Interviewer: What chemical problem does this site pose?

Designer: A binder has to cover exposed aromatic and aliphatic side chains while accommodating the charged ones around them. The surface is mostly helical and belongs to a GntR C-terminal domain-containing protein from Mobiluncus.

Interviewer: The target sequence is: MVSNEYEDYFDTVLYDVFYEAGTMLGGWLVAAKREALARGNIAAAAEYEAEHIAMLDERDDVGAFDRVAQIAKIEQWHVRCAELDAQKVLVAS

The starting nanobody is: QLQLVESGGGLVQAGGSMRLSCAASRNIYGFSIGWHRQAPGKQRELVAKILFLIVILADSVKGRFTISRDNTKNTVYLQMNSLKVEDTAVYYCAAWVPEDGGDYWGQGTQVTVSS

Co-folded model of the target and the binder:
């Protein structure tokens, strides 16, 4: 089991952090979709939109007390934000 | 709106250490924030950035520079160790805010490494 600061959070705090991680990824995906459309890449834009919808569905499916799933999603979604951030810089250059 | 103010730059001997600070005007959790540098006659380049717990460092500074964030002070730090003359540049704090898609830049702080 990977130890991190999330293990010490109260249930309500952890859920708020988990929910907000999804909201933040949503913002990054909307930005990525907007950039793809600006470049005329309709296929990439549709993929970002589908990813956003899938994330929202995943968030709705995770139980309010399922700490293991919530921590896993927080970590997964934070990594995805960082990937989108790195991709944005590379595309601009 | 987001304001970024750098501090900590100056003159240092090669092999020395220096810490840069970037104070933000509001909570920076969830922003991509970090440091770029521009040496005379060179293009501005990414040095380090942090998003949540994820850190990216330029290859040229790995093992020598560390980036960290203190959310209670809305501040990001760049700890620079084993400084080399080629680290001489103006260092800019920069953040990207997903809500508005905007890039925000500080004024820059000069770092000069003497041999």
């Amino acid at each position: 089991m990977v130890s991190n600061e999330y293990e010490d959070y109260f249930d309500t705090v952890l859920y708020d952090v988990f929910y907000e991680a999804g909201t933040m990824l949503g913002g990054w995906l909307v930005a990525a979709k907007r950039e793809a459309l600006a470049r005329g890449n309709i296929a990439a834009a549709a993929e970002y939109e589908a990813e956003h919808i899938a994330m929202l569905d995943e968030r709705d499916d995770v139980g309010a007390f399922d700490r293991v799933a919530q921590i896993a999603k927080i970590e997964q979604w934070h990594v995805r934000c960082a990937e989108l951030d790195a991709q944005k810089v590379l595309v601009a250059s | 709106q987001l304001q970024l103010v750098e501090s900590g730059g100056g003159l240092v001997q090669a092999g020395g250490s220096m810490r840069l600070s970037c104070a933000a005007s509001r909570n920076i959790y969830g922003f991509s924030i970090g440091w770029h540098r521009q040496a005379p006659g060179k293009q501005r380049e990414l040095v380090a950035k942090i998003l949540f717990l994820i850190v990216i460092l330029a290859d040229s500074v790995k093992g020598r520079f560390t980036i960290s964030r203190d959310n209670t002070k809305n501040t990001v730090y760049l700890q620079m160790n084993s400084l080399k003359v080629e680290d001489t540049a103006v260092y800019y704090c920069a953040a990207w805010v997903p809500e508005d898609g905007g890039d925000y830049w500080g004024q820059g702080t000069q770092v000069t490494v003497s041999s």

Designer: Numbering is sequential along each chain, with no antibody scheme. None of these binders has been made or assayed, so structures and outcomes alike are predictions.

Interviewer: What does p.Gly30Ile do in CDR1?

Designer: Gly30 only grazes the target's Met24 and Trp28. With the swap, the modelled interface deteriorates, and the starting design stays. The mutant cannot be placed reliably, so a lack of room is only a guess.

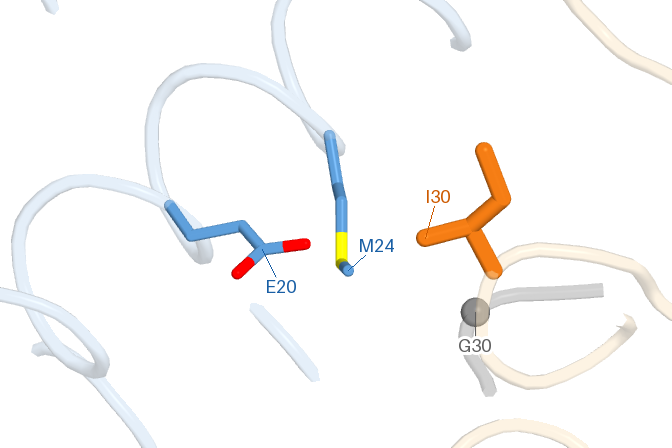
The p.Gly30Ile swap near target Glu20 and Met24, with the old residue gray, the new one orange and the target's blue. Only one of the repeated predictions is pictured each time, with dashes for its possible hydrogen bonds; the description keeps to bonds found in a majority of the models.

Interviewer: And p.Trp96Tyr, in CDR3?

Designer: Trp96 lies against the target's Trp28, Ala31 and Lys88. The modelled interface improves, making this the best design so far. Tyrosine keeps the Trp28 and Lys88 contacts and hydrogen-bonds to target Glu35, while the binder's Gly30 backbone bonds to Trp28. A smaller ring with a polar tip probably suits this partly charged edge.

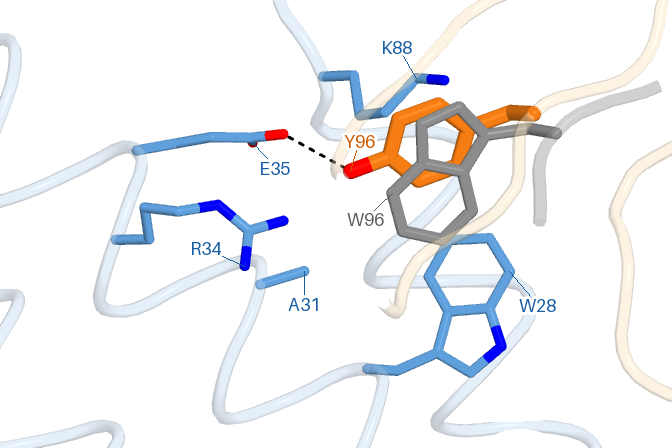
The p.Trp96Tyr swap with target Trp28, Ala31, Glu35 and Lys88.

Interviewer: With Tyr96 in place, how does p.Gly30Leu fare?

Designer: Gly30 now has that backbone bond to target Trp28. Here the modelled interface deteriorates, so glycine stays. Leucine reaches target Met24, and contacts form elsewhere with target Asp85 and Leu90. Both bulky replacements fare worse, suggesting the loop needs glycine's small size or flexibility.

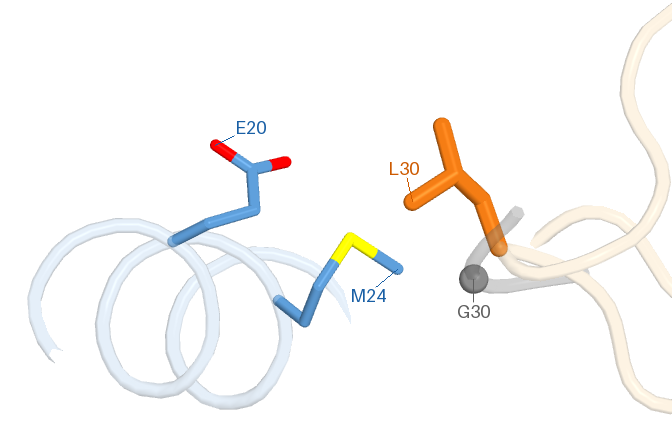
The p.Gly30Leu swap with target Glu20 and Met24.

Interviewer: What about p.Ile54Asn in CDR2?

Designer: Ile54 rests on the target's His78, Val79 and Ala82. The modelled interface is essentially unchanged, and ties are not carried forward. Asparagine retains only Ala82, but the binder's Lys49 and Leu51 add contacts with target Asp85, which may compensate.

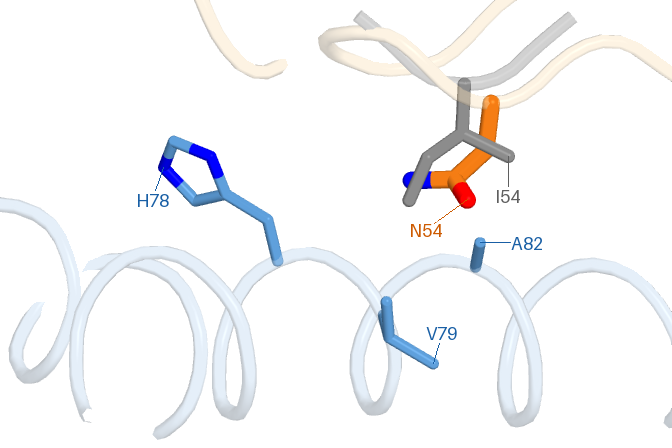
The p.Ile54Asn swap with target His78, Val79 and Ala82.

Interviewer: And next door, p.Leu53Tyr?

Designer: Leu53 just brushes target Met1. The swap leaves the modelled interface much as it was. Tyrosine settles against target Val2, a contact at the chain's end that seems to add little.

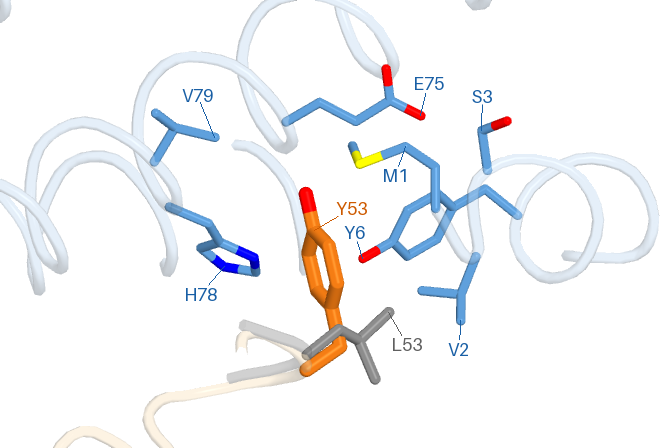
The p.Leu53Tyr swap with target Met1, Val2, Tyr6 and His78.

Interviewer: What happens with p.Leu53Ser?

Designer: Again the starting point is leucine's faint contact with target Met1. The modelled interface improves, and Ser53 joins the best design so far. Serine makes no lasting target contact, so contacts don't explain the gain. Perhaps a small polar residue suits the loop better than a largely unused hydrophobic one.

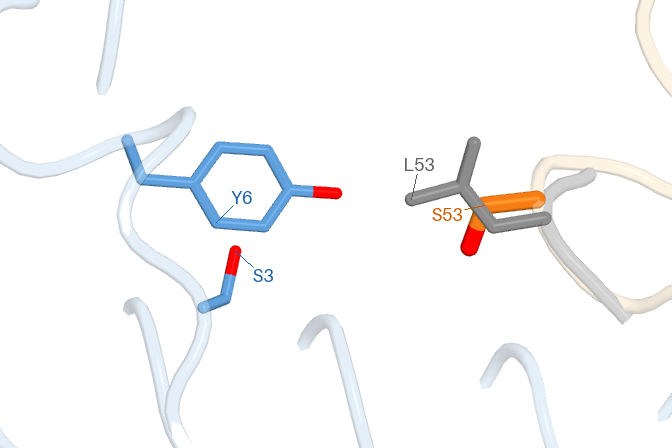
The p.Leu53Ser swap with target Ser3 and Tyr6.

Interviewer: How about p.Tyr29Ala in CDR1?

Designer: Tyr29 leans on target Glu20. Without its ring the modelled interface deteriorates, so tyrosine is kept. Alanine only skims target Met24 and is probably too short to cover this edge.

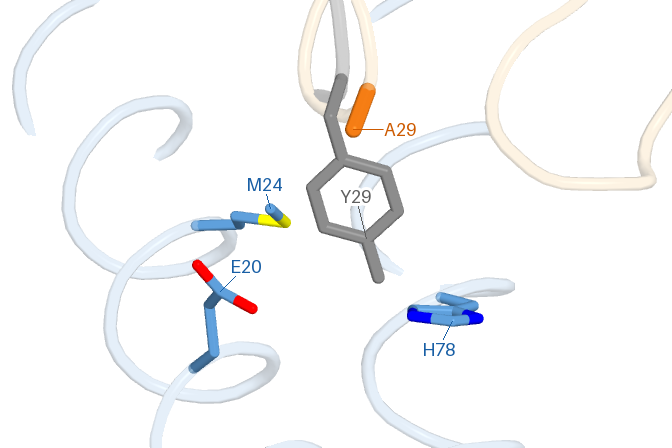
The p.Tyr29Ala swap with target Glu20, Met24 and His78.

Interviewer: What does p.Asp103Gly do in CDR3?

Designer: Asp103 forms a salt bridge with target Lys88. The modelled interface holds level, and aspartate stays. Glycine scarcely reaches target Leu90, and both the bridge and the binder's Pro98 backbone bond to target Arg34 disappear. The bridge may be worth little because water competes for its charges.

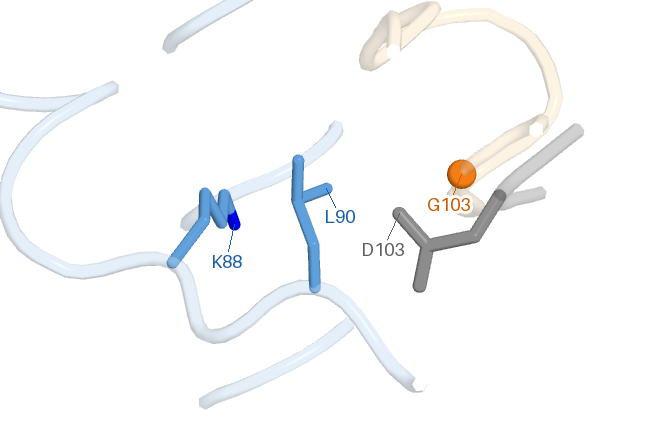
The p.Asp103Gly swap with target Lys88 and Leu90.

Interviewer: And p.Ser32Asp in CDR1?

Designer: Ser32 touches target Trp28 and hydrogen-bonds to target Asp85. In this mutant the modelled interface deteriorates, and the swap is dropped. Aspartate contacts both residues but puts its negative charge beside Asp85, which likely repels it. The binder's Tyr96 also loses its bond to target Glu35.

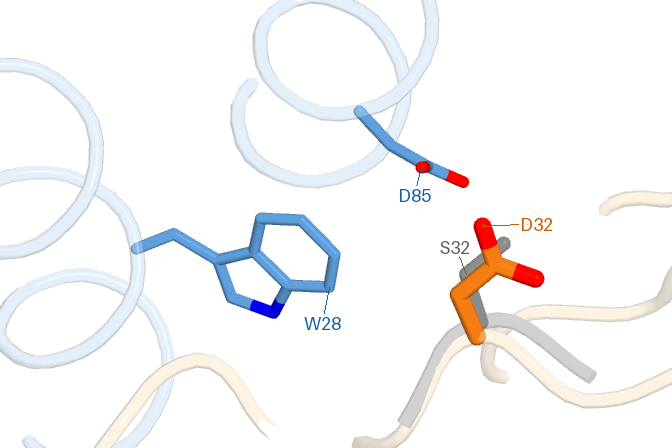
The p.Ser32Asp swap with target Trp28 and Asp85.

Interviewer: What comes of p.Phe52Leu in CDR2?

Designer: Phe52 sits among the target's Met24, His78 and Cys81. The modelled interface improves, so this mutant becomes the best design so far. Leucine keeps those partners, while the binder's Ser53 now touches and hydrogen-bonds to His78, and its Leu51 meets target Asp85. A smaller hydrophobic side chain may let the loop settle closer.

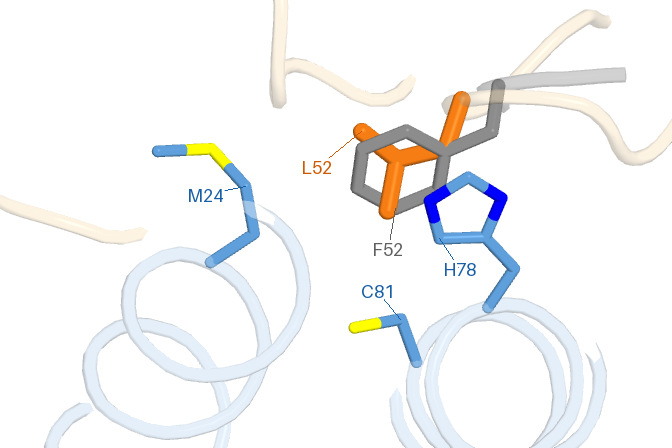
The p.Phe52Leu swap with target Met24, His78 and Cys81.

Interviewer: How does p.Glu99Asp fare in CDR3?

Designer: Glu99 hydrogen-bonds through its backbone to target Arg34. There is no real change in the modelled interface, so glutamate remains. Aspartate makes the same bond, which presumably depends little on side-chain length.

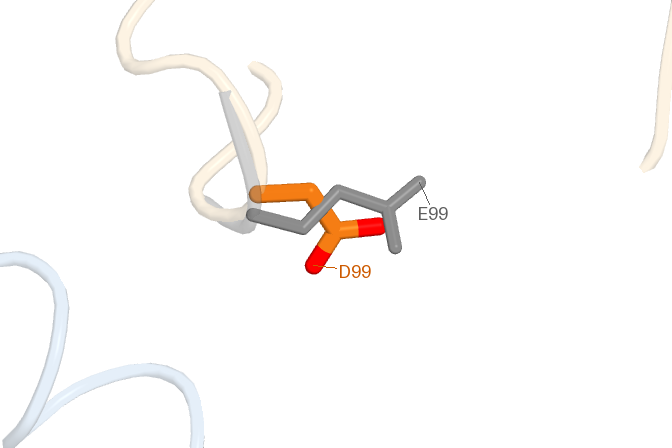
The p.Glu99Asp swap, with no target residue near enough to draw.

Interviewer: And p.Tyr96Asp?

Designer: At this stage Tyr96 rests against the target's Trp28 and Lys88. The modelled interface deteriorates sharply, and tyrosine stays. Aspartate forms a salt bridge with Lys88 but gives up Trp28 and sits near target Asp85, while the binder's Tyr29 loses target Met24. Lost aromatic packing and charge repulsion probably outweigh the new bridge.

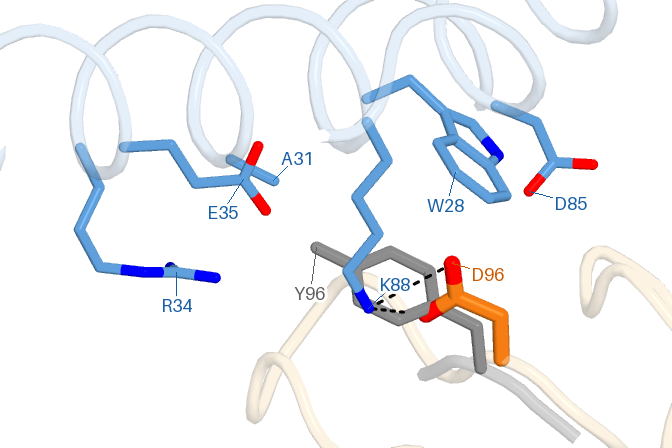
The p.Tyr96Asp swap with target Trp28, Asp85 and Lys88.

Interviewer: What about p.Ser32Arg?

Designer: Ser32 still touches target Trp28 and bonds to target Asp85. The modelled interface comes out about even, so serine is retained. Arginine contacts both and forms a salt bridge with Asp85, but it also approaches the target's positive Lys88. Attraction and repulsion may cancel.

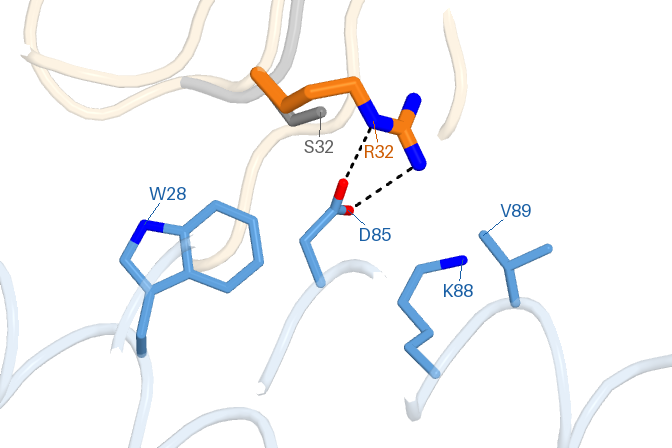
The p.Ser32Arg swap with target Trp28, Asp85 and Lys88.

Interviewer: What does p.Pro98Val do in CDR3?

Designer: Pro98 lies on target Trp28, with its backbone bonded to target Arg34. With valine the modelled interface deteriorates, so proline stays. The Trp28 packing survives, but the binder loses backbone bonds from positions 98 and 99 to Arg34 and from Gly30 to Trp28. Proline's rigidity likely holds the loop in a useful shape.

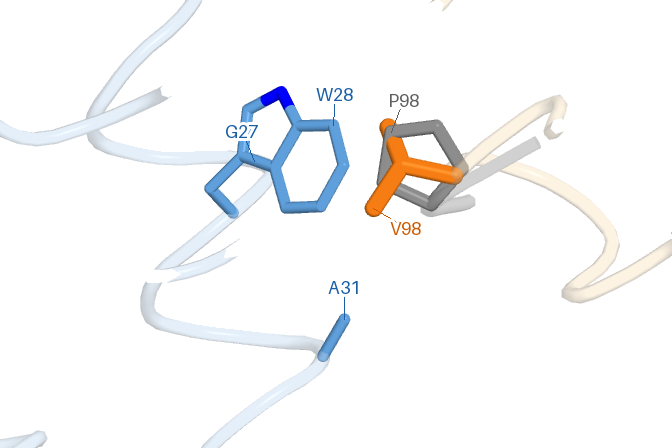
The p.Pro98Val swap with target Gly27, Trp28 and Ala31.

Interviewer: And p.Lys49His in CDR2?

Designer: Lys49 makes a salt bridge with target Asp85. The modelled interface deteriorates badly, and lysine is kept. Histidine touches target Val89 instead, and the binder's Leu46 and Ile56 gain contacts nearby. Meanwhile its Tyr29, Gly30 and Leu52 lose their links to target Met24, Trp28 and Cys81, respectively. Shorter and mostly neutral, histidine apparently cannot replace a bridge that positions the whole binder.

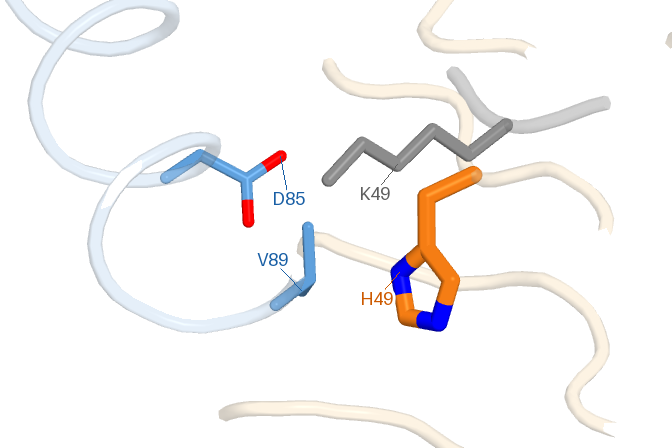
The p.Lys49His swap with target Asp85 and Val89.

Interviewer: How does p.Ile54Tyr turn out?

Designer: Ile54 covers the target's His78, Val79 and Ala82. The modelled interface deteriorates, leaving isoleucine in place. Tyrosine keeps those partners, and contacts appear elsewhere with target Asp85 and Ala86. However, the binder's Tyr29, Gly30 and Leu52 lose their links to target Glu20, Trp28 and Cys81, respectively. The larger ring may tilt the binder.

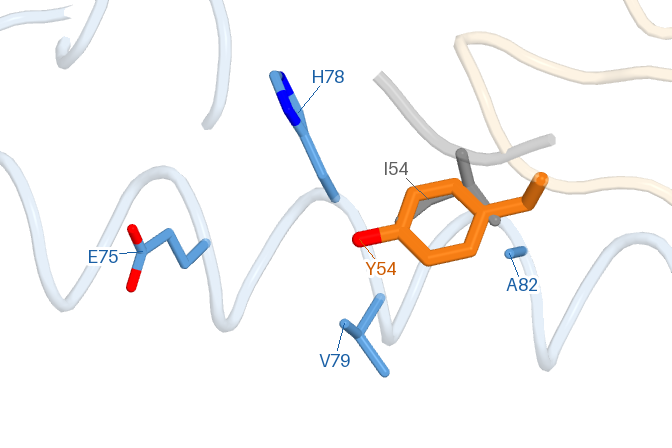
The p.Ile54Tyr swap with target His78, Val79 and Ala82.

Interviewer: What about p.Gly101Gln in CDR3?

Designer: Gly101 hardly meets target Arg34. The modelled interface is neither better nor worse, and glycine stays. Glutamine lies against the target's Ala31 and Arg34, but the binder's Pro98 loses its backbone bond to Arg34, possibly an even trade.

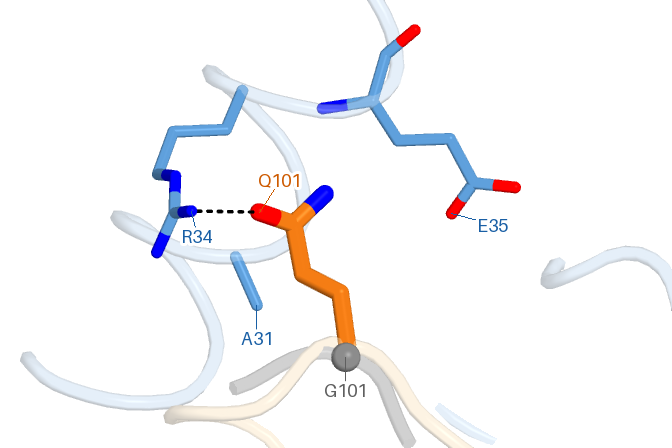
The p.Gly101Gln swap with target Ala31, Arg34 and Glu35.

Interviewer: Which design is best overall?

Designer: The one carrying p.Phe52Leu/p.Leu53Ser/p.Trp96Tyr. Its modelled interface improves greatly on the starting one and is predicted with confidence. Its sequence is: QLQLVESGGGLVQAGGSMRLSCAASRNIYGFSIGWHRQAPGKQRELVAKILLSIVILADSVKGRFTISRDNTKNTVYLQMNSLKVEDTAVYYCAAYVPEDGGDYWGQGTQVTVSS

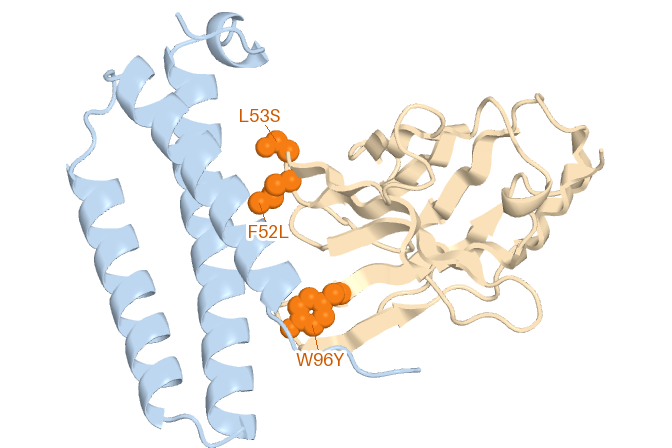
The final complex, with the target pale blue, the binder pale orange and the side chains from p.Phe52Leu/p.Leu53Ser/p.Trp96Tyr as orange spheres.

Interviewer: So what does this target want from a binder?

Designer: The predictions favor surrounding target Trp28 with the binder's Ser32, Leu51, Tyr96 and Pro98, plus a backbone bond from Gly30. At binder position 96, tyrosine is preferred to tryptophan. Target Asp85 is well served by the long, positive Lys49 and the small hydrogen-bonding Ser32.

In CDR2 they favor medium aliphatic side chains, with Leu52 against target Met24, His78 and Cys81, and Ile54 against target His78, Val79 and Ala82, although asparagine is tolerated at 54 in an earlier design. A small polar Ser53 fits between them. At the edges, the binder's Tyr29 ring covers target Glu20 and Met24, and the backbone of its Pro98 and Glu99 holds target Arg34.

They disfavor acidic residues at binder positions 32 and 96, bulk at 30, a large ring at 54, and giving up Tyr29, Lys49 or Pro98. Extra contacts alone are a poor guide, since several mutants gain some and still fare worse, while every retained swap makes a side chain smaller.